This site on a thioredoxin-dependent peroxiredoxin from Pseudomonadota poses a problem of mixed chemistry. Small nonpolar side chains and aromatic rings lie among basic and acidic groups, so a binder must cover them without leaving buried charges unpaired.

Target: MQSHQSALVRSRDIAPHAPDLPQAQAVLQAGDAAPDFSLPASRAGRPLHYALKDALRKGAVVVYFYPSAFTSGCNAQAHAFARDVDQFACAGASIVGVSLDSIERLHAFSADPRYCGGRFPVASDAQGRVARAFGLAVEPAPPGKTDTRGEPNDHDRVPRTTFVIAPHGKVAATIAGASAVEHVEQALAWVRRLSADNTNAR

Starting minibinder, 72 residues: MSLRERRFHRRLERLRREIERARRESGGRDPTFDFMLEAVEDMERRGNGDEDDEEDERDVADFFRREARSLQ

Structure prediction before any mutation:
């Protein structure tokens, strides 16, 4: 590979790397610009590449960070989001789950019809780069933990935190300090508020 | 903590019975019953986490109770 000044790097020869995102100093709040990101993701066990900017062109986006796939709360949260996905879509929003699980774990998670149900993607932020850009602390898992399948569950984790992002790219709401299911309920309420505000502003 | 754990496990036992009753009364066809029972079993096995995990598991249990009633 030639130097930056001397060479055209063809996209086919070198895949673009995700840019390094600056770490936020605090958890992003309403009014803050959401960092754009692209991550490997999975839906119904099938790989895809998720880009926040592409989703935002279609409407509001609920970006929900969760500690780990295959844990009771995160399994129930994914189920509840999947149950309600049509209500989110009716209010103009799509959903993406983000965790520090490997993409391989997320293929297994998204393939299981009990959780995401093939209704929305889950994205792998395995190194915590996107989580830190949103201001989340990355913490090691407690030693000796297993997941709901009985497999080791020792990857790093982020606290459960949900961002409702308006189509123009600013955080409209940040949900933290609530249970897994409350995150789903509050996210839907916020997306509906955004939908009503947009209708009234027209 | 131990008292908190005992209260949580009693709540899960009641939830399991409620889900089982709803499954019997519904004819047992909806696979969501199996999902909920498996989740309750997992929470019974591992549901002694920190205070945040216990609160989350309690709210999940309440959600499953509502879900079971709606499927009944």
């Amino acid at each position: 590979m030639q130097s930056h000044q001397s060479a055209l790097v063809r996209s086919r020869d070198i895949a673009p790397h995700a840019p390094d995102l600056p770490q936020a100093q605090a958890v992003l709040q309403a009014g803050d610009a959401a960092p754009d990101f692209s991550l490997p993701a999975s839906r119904a066990g099938r790989p895809l590449h998720y880009a926040l900017k592409d989703a935002l062109r279609k409407g509001a986006v609920v970006v929900y960070f969760y500690p780990s796939a295959f844990t009771s709360g995160c399994n129930a949260q994914a189920h509840a989001f999947a149950r309600d996905v049509d209500q989110f879509a009716c209010a103009g929003a799509s959903i993406v789950g983000v965790s520090l699980d490997s993409i391989e774990r997320l293929h297994a998670f998204s393939a299981d019809p009990r959780y995401c149900g093939g209704r929305f993607p889950v994205a792998s932020d395995a190194q915590g780069r996107v989580a830190r850009a949103f201001g989340l602390a990355v913490e090691p898992a407690p030693p000796g933990k297993t997941d709901t399948r009985g497999e080791p569950n020792d990857h790093d984790r982020v606290p459960r935190t949900t961002f409702v992002i308006a189509p123009h790219g600013k955080v409209a709401a940040t949900i933290a300090g609530a249970s897994a299911v409350e995150h789903v309920e509050q996210a839907l309420a916020w997306v509906r508020r955004l939908s009503a505000d947009n209708t009234n502003a027209r | 903590m131990s008292l908190r754990e005992r209260r949580f496990h009693r709540r899960l036992e009641r939830l399991r019975r409620e889900i089982e009753r709803a499954r019997r009364e519904s004819g047992g066809r909806d696979p969501t019953f199996d999902f909920m029972l498996e989740a309750v079993e997992d929470m019974e096995r591992r549901g002694n986490g920190d205070e945040d995990d216990e609160e989350d598991e309690r709210d999940v249990a309440d959600f499953f109770r509502r879900e079971a009633r709606s499927l009944q």

All structures and outcomes here are model predictions; none comes from an experiment. Each mutant is built from and compared with the baseline, the best design so far.

## Mutant 1: E67Q

Binder E67, in helix 3, hydrogen-bonds to target H79 and forms a salt bridge with R83. E67Q is predicted to be tolerated, without gain, and is not kept. Glutamine retains the hydrogen bond, suggesting that the charge is dispensable here.

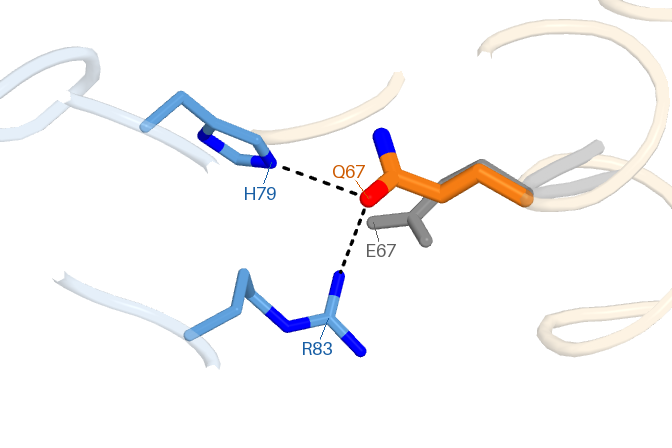
E67Q beside target H79 and R83, with the old side chain gray, the new orange and target residues blue. Only one of the repeated predictions is pictured each time, with dashes for its possible hydrogen bonds; the text follows the consensus of the predictions, so the two can differ.

## Mutant 2: M43E and D56Y

M43E replaces a helix 2 contact with target S72, while D56Y replaces a helix 3 aspartate bonded to target R160 and the A180 backbone. The pair scores below the baseline. No reliable pose emerges, and neither change can be singled out.

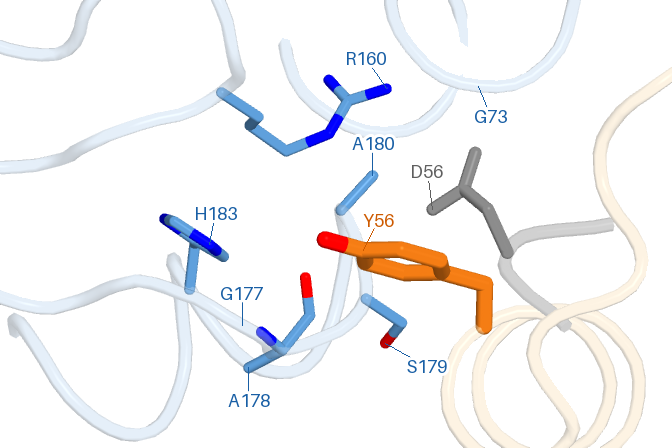
D56Y overlaid on the baseline pose, near target R160 and A180.

## Mutant 3: F35E

In binder helix 2, F35 rests against target H79, R114 and Y115. With F35E, predicted affinity falls. The binder's placement is uncertain, but a charge probably cannot replace the ring's packing, even near an arginine.

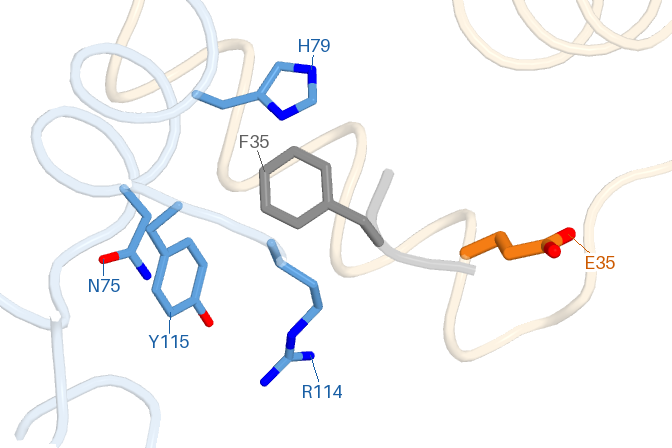
F35E overlaid on the baseline pose, near target H79, R114 and Y115.

## Mutant 4: F35D

F35D substitutes a shorter acid for the same ring beside target H79, R114 and Y115. This is predicted to be damaging. Docking is again unresolved, and lost nonpolar surface is the likely cause.

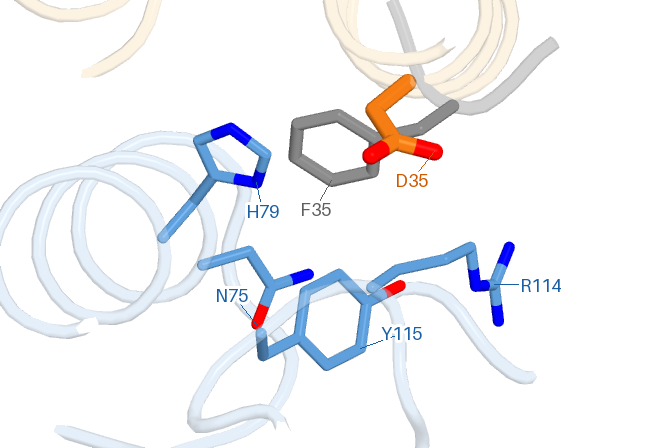
F35D beside target H79, R114 and Y115.

## Mutant 5: D42L and D59Y

D42L alters a helix 2 residue that hydrogen-bonds to target S72 and touches T148. D59Y alters a helix 3 residue against target S179, near the like-charged E182. Predicted affinity falls. Without a dependable pose, the cost cannot be traced to either change.

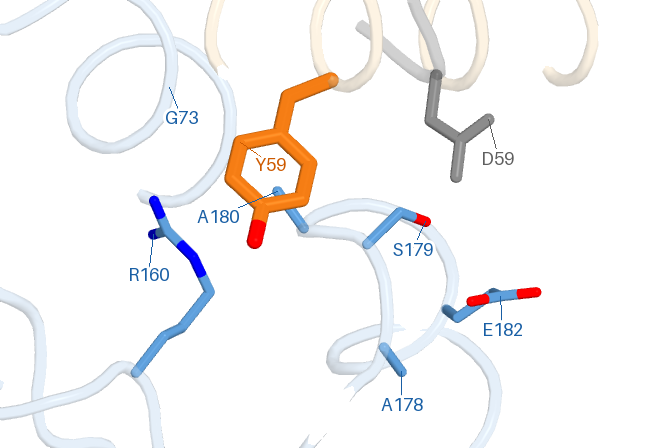
D59Y near target R160, S179 and E182.

## Mutant 6: D56H

D56H replaces only the aspartate linked to target R160 and the A180 backbone. The mutant scores below the baseline. Its position is unsettled, though a mostly neutral histidine would plausibly forfeit the salt bridge.

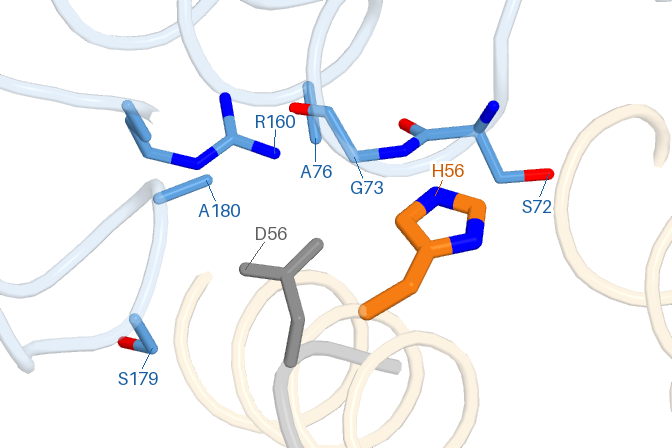
D56H overlaid on the baseline pose, near target R160 and A180.

## Mutant 7: R66E

R66E reverses a helix 3 charge that pairs with target E185. Predicted affinity rises, and this becomes the baseline. Binder E66 now pairs with target R83 and lies against V181 and E185, apparently outweighing repulsion from the latter.

The whole binder also shifts, so the benefit may be distributed. Its D52 gains a salt bridge to target R157, while its D56 loses the one to target R160.

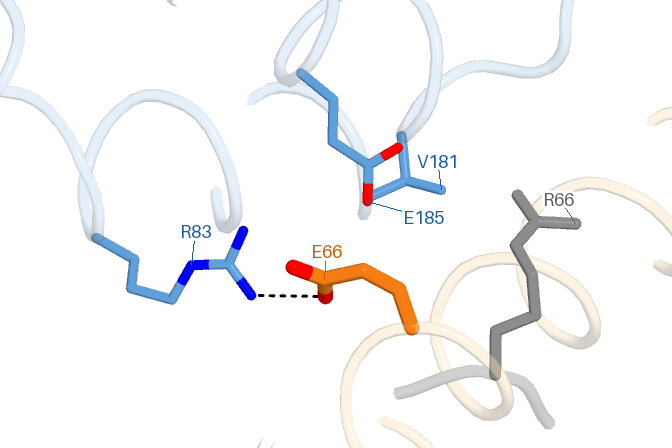
R66E near target R83, V181 and E185, with the old binder overlaid on the new pose.

## Mutant 8: R46E

Binder R46, in helix 2, hydrogen-bonds to the target's T146 backbone and leans on T148. R46E is predicted to be damaging. Glutamate still hydrogen-bonds to target T146 but leaves T148, so arginine's reach may suit this loop better.

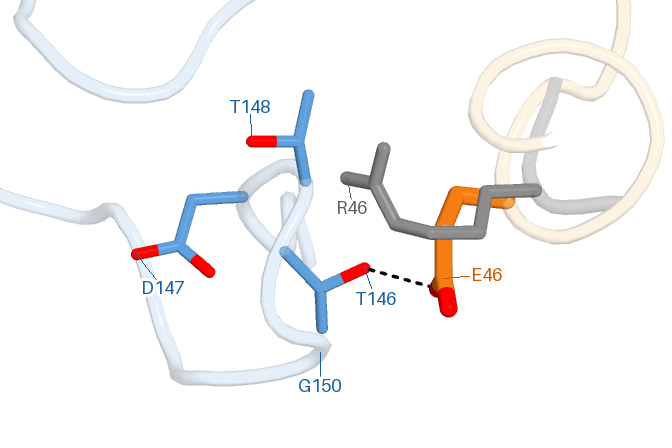
R46E beside target T146, D147 and T148.

## Mutant 9: F35L and R45Y

F35L replaces the ring now touching target N75, A76, H79 and Y115; R45Y changes a helix 2 residue with no stable partner. The pair scores far below the baseline and cannot be placed reliably. Losing the ring is a plausible cause, but is not isolated.

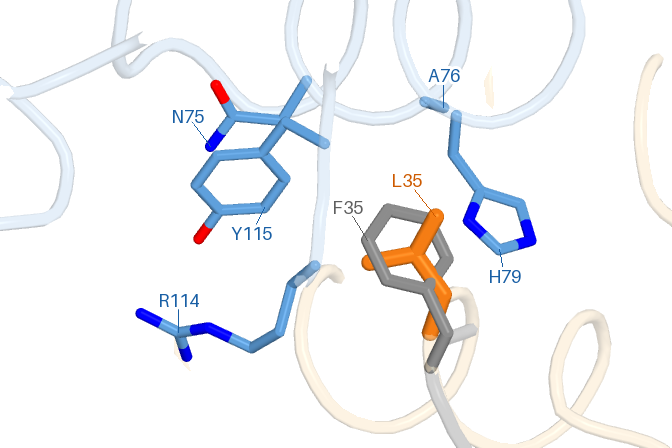
F35L among target N75, A76, H79 and Y115.

## Mutant 10: R46G and R69L

R46G removes the side chain meeting target T146 and T148, and R69L changes a helix 3 residue that grazes target E185. Predicted affinity falls sharply. No clear pose is available, although glycine could both surrender the loop contacts and destabilize helix 2.

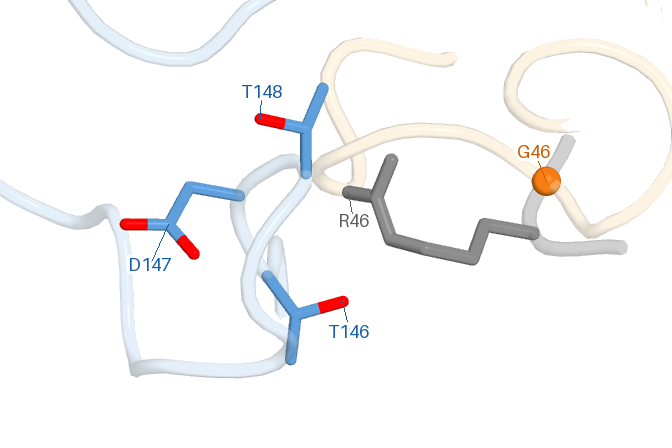
R46G overlaid on the baseline pose, beside target T146, D147 and T148.

## Mutant 11: F35Y and R45K

F35Y adds a hydroxyl to the ring against target N75, A76, H79 and Y115, while R45K keeps the charge of a largely unengaged residue. Together they are predicted to be very damaging. Docking is uncertain; the hydroxyl may fit poorly, but the lysine could contribute.

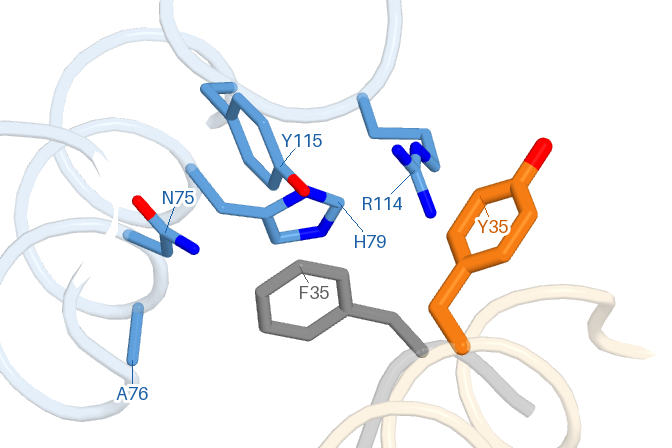
F35Y overlaid on the baseline pose, among target N75, A76, H79 and Y115.

## Mutant 12: T32D

Binder T32, in helix 2, only brushes target H79. T32D scores above the baseline and is carried forward. Aspartate hydrogen-bonds to target H79 and forms a salt bridge with R83, probably turning a marginal contact into a useful one.

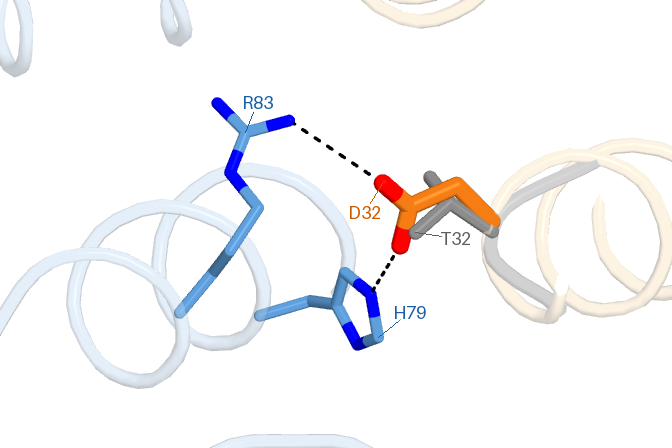
T32D beside target H79 and R83.

## Mutant 13: D56F

Binder D56 now touches target S72 and hydrogen-bonds to the G73 backbone. D56F leaves predicted affinity about level and is not adopted. The ring meets target S72 and A76 in a shifted pose, where new helix 3 contacts may offset lost helix 2 contacts. Unlike the earlier changes here, it has no salt bridge to remove.

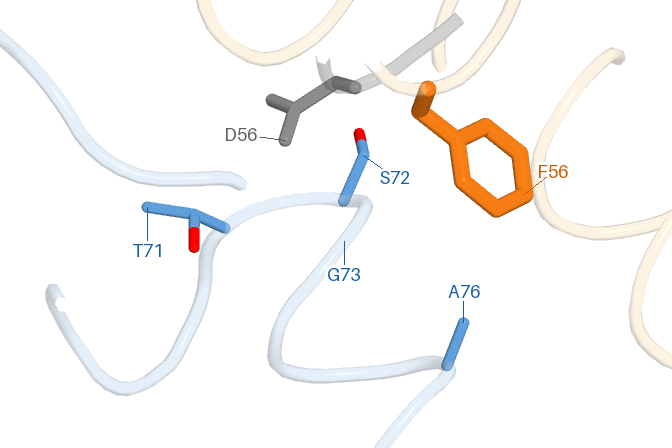
D56F near target S72, G73 and A76.

## Mutant 14: E38Q and F63Y

E38Q neutralizes the helix 2 partner of target R114, and F63Y modifies a helix 3 ring lying against target H79 and R83. The combination is predicted to be advantageous, and both changes join the baseline. Binder Q38 scarcely reaches target R114, whereas binder Y63 adds contacts with target A76, A80 and V181. Broader packing could explain the gain, but neither change is tested alone.

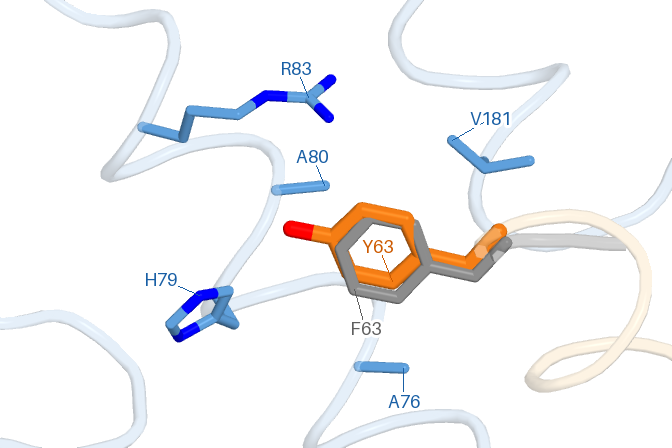
F63Y among target A76, H79, A80, R83 and V181.

## Mutant 15: E67L

E67L puts a nonpolar side chain in place of an acid paired with target R83. Predicted affinity falls. Leucine merely rests against that arginine, and binder F35 loses target N75 and A76. Given the earlier tolerance of glutamine, polarity may matter more than charge.

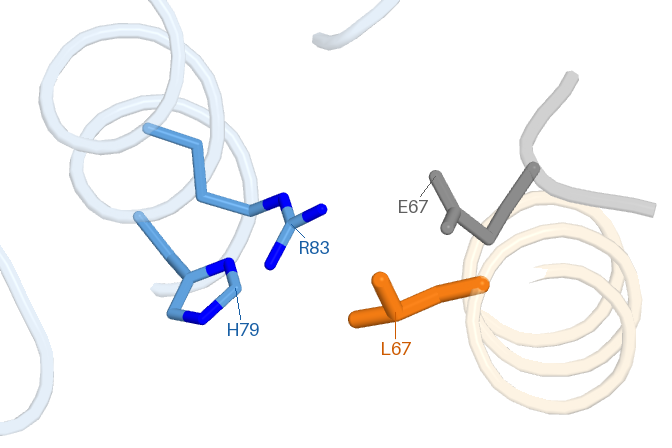
E67L beside target H79 and R83.

## Mutant 16: D59G

Binder D59 now forms a salt bridge with target R160, touches G73 and hydrogen-bonds to the A180 backbone. D59G scores far below the baseline. Glycine only skims target S179, A180 and V181. Although binder E55 picks up target R160, that seemingly cannot compensate, and glycine may also loosen the helix.

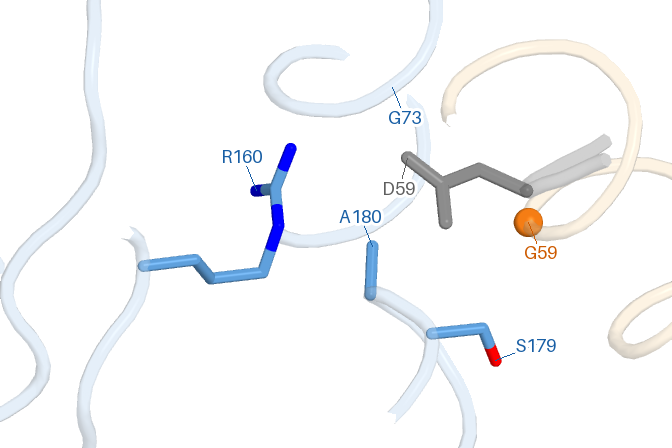
D59G near target G73, R160 and A180.

## Mutant 17: Y63Q

Y63Q removes the ring spanning target A76, H79, A80, R83 and V181. Predicted affinity falls steeply. Glutamine hydrogen-bonds to the target's A76 backbone but covers only A76 and V181, suggesting that the ring's breadth matters more.

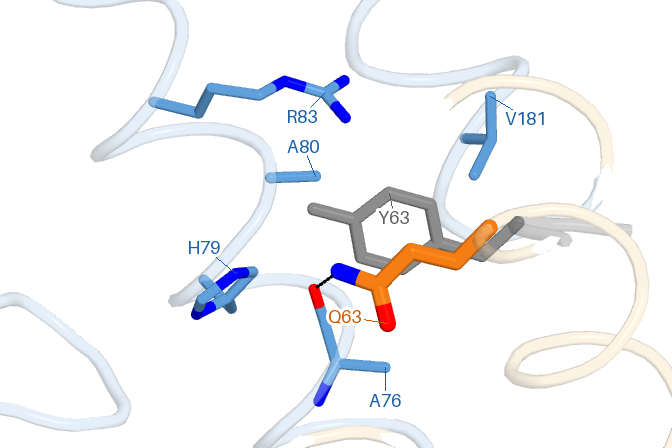
Y63Q among target A76, H79, A80, R83 and V181.

## Mutant 18: F35I

F35I puts a branched aliphatic group where the ring meets target N75, A76, H79 and Y115. It is predicted to be severely damaging. Isoleucine touches only target H79 and R114, so hydrophobicity without the flat ring appears insufficient.

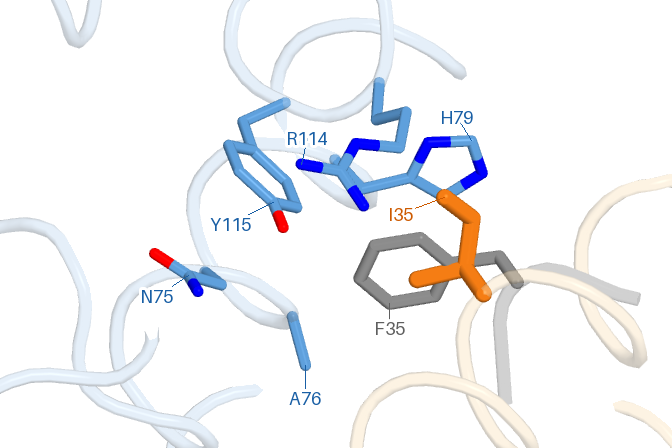
F35I among target N75, A76, H79, R114 and Y115.

## The resulting design

The best design is mutant 14, which carries T32D, E38Q, F63Y and R66E. It scores far above the start, with a confidently predicted interface.

Final sequence: MSLRERRFHRRLERLRREIERARRESGGRDPDFDFMLQAVEDMERRGNGDEDDEEDERDVADYFREEARSLQ

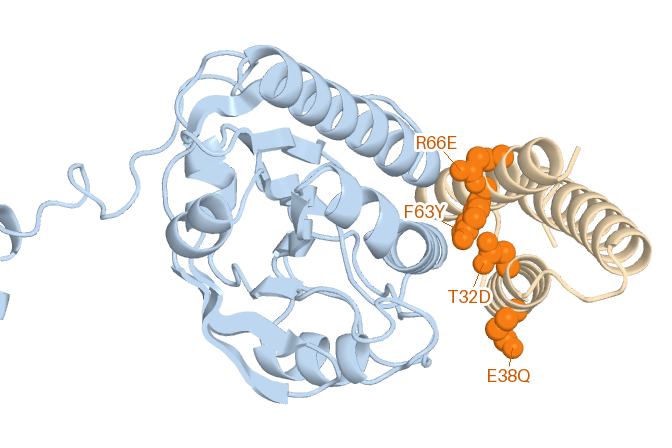
The final complex, with the target pale blue, the binder pale orange and side chains that differ from the start as orange spheres.

The predictions favor aromatic rings around target H79: phenylalanine at binder position 35, reaching target N75, A76 and Y115, and a broad ring such as tyrosine at binder position 63, covering target A80 and V181.

Around this core they favor acids facing the target's basic residues. Binder D59 engages target R160 and the A180 backbone, binder E66 and E67 pair with target R83, and binder D32 hydrogen-bonds to target H79. At the target's T146 loop, binder R46 is preferred to glutamate. Binder D50 and D52 also pair with target K145, though neither is tested.

The predictions argue against acids or isoleucine at binder position 35, glutamine at 63, glycine at 59 and leucine at 67. Position 56 appears more permissive once its salt bridge is gone, so each contact is worth reassessing whenever the modelled pose moves.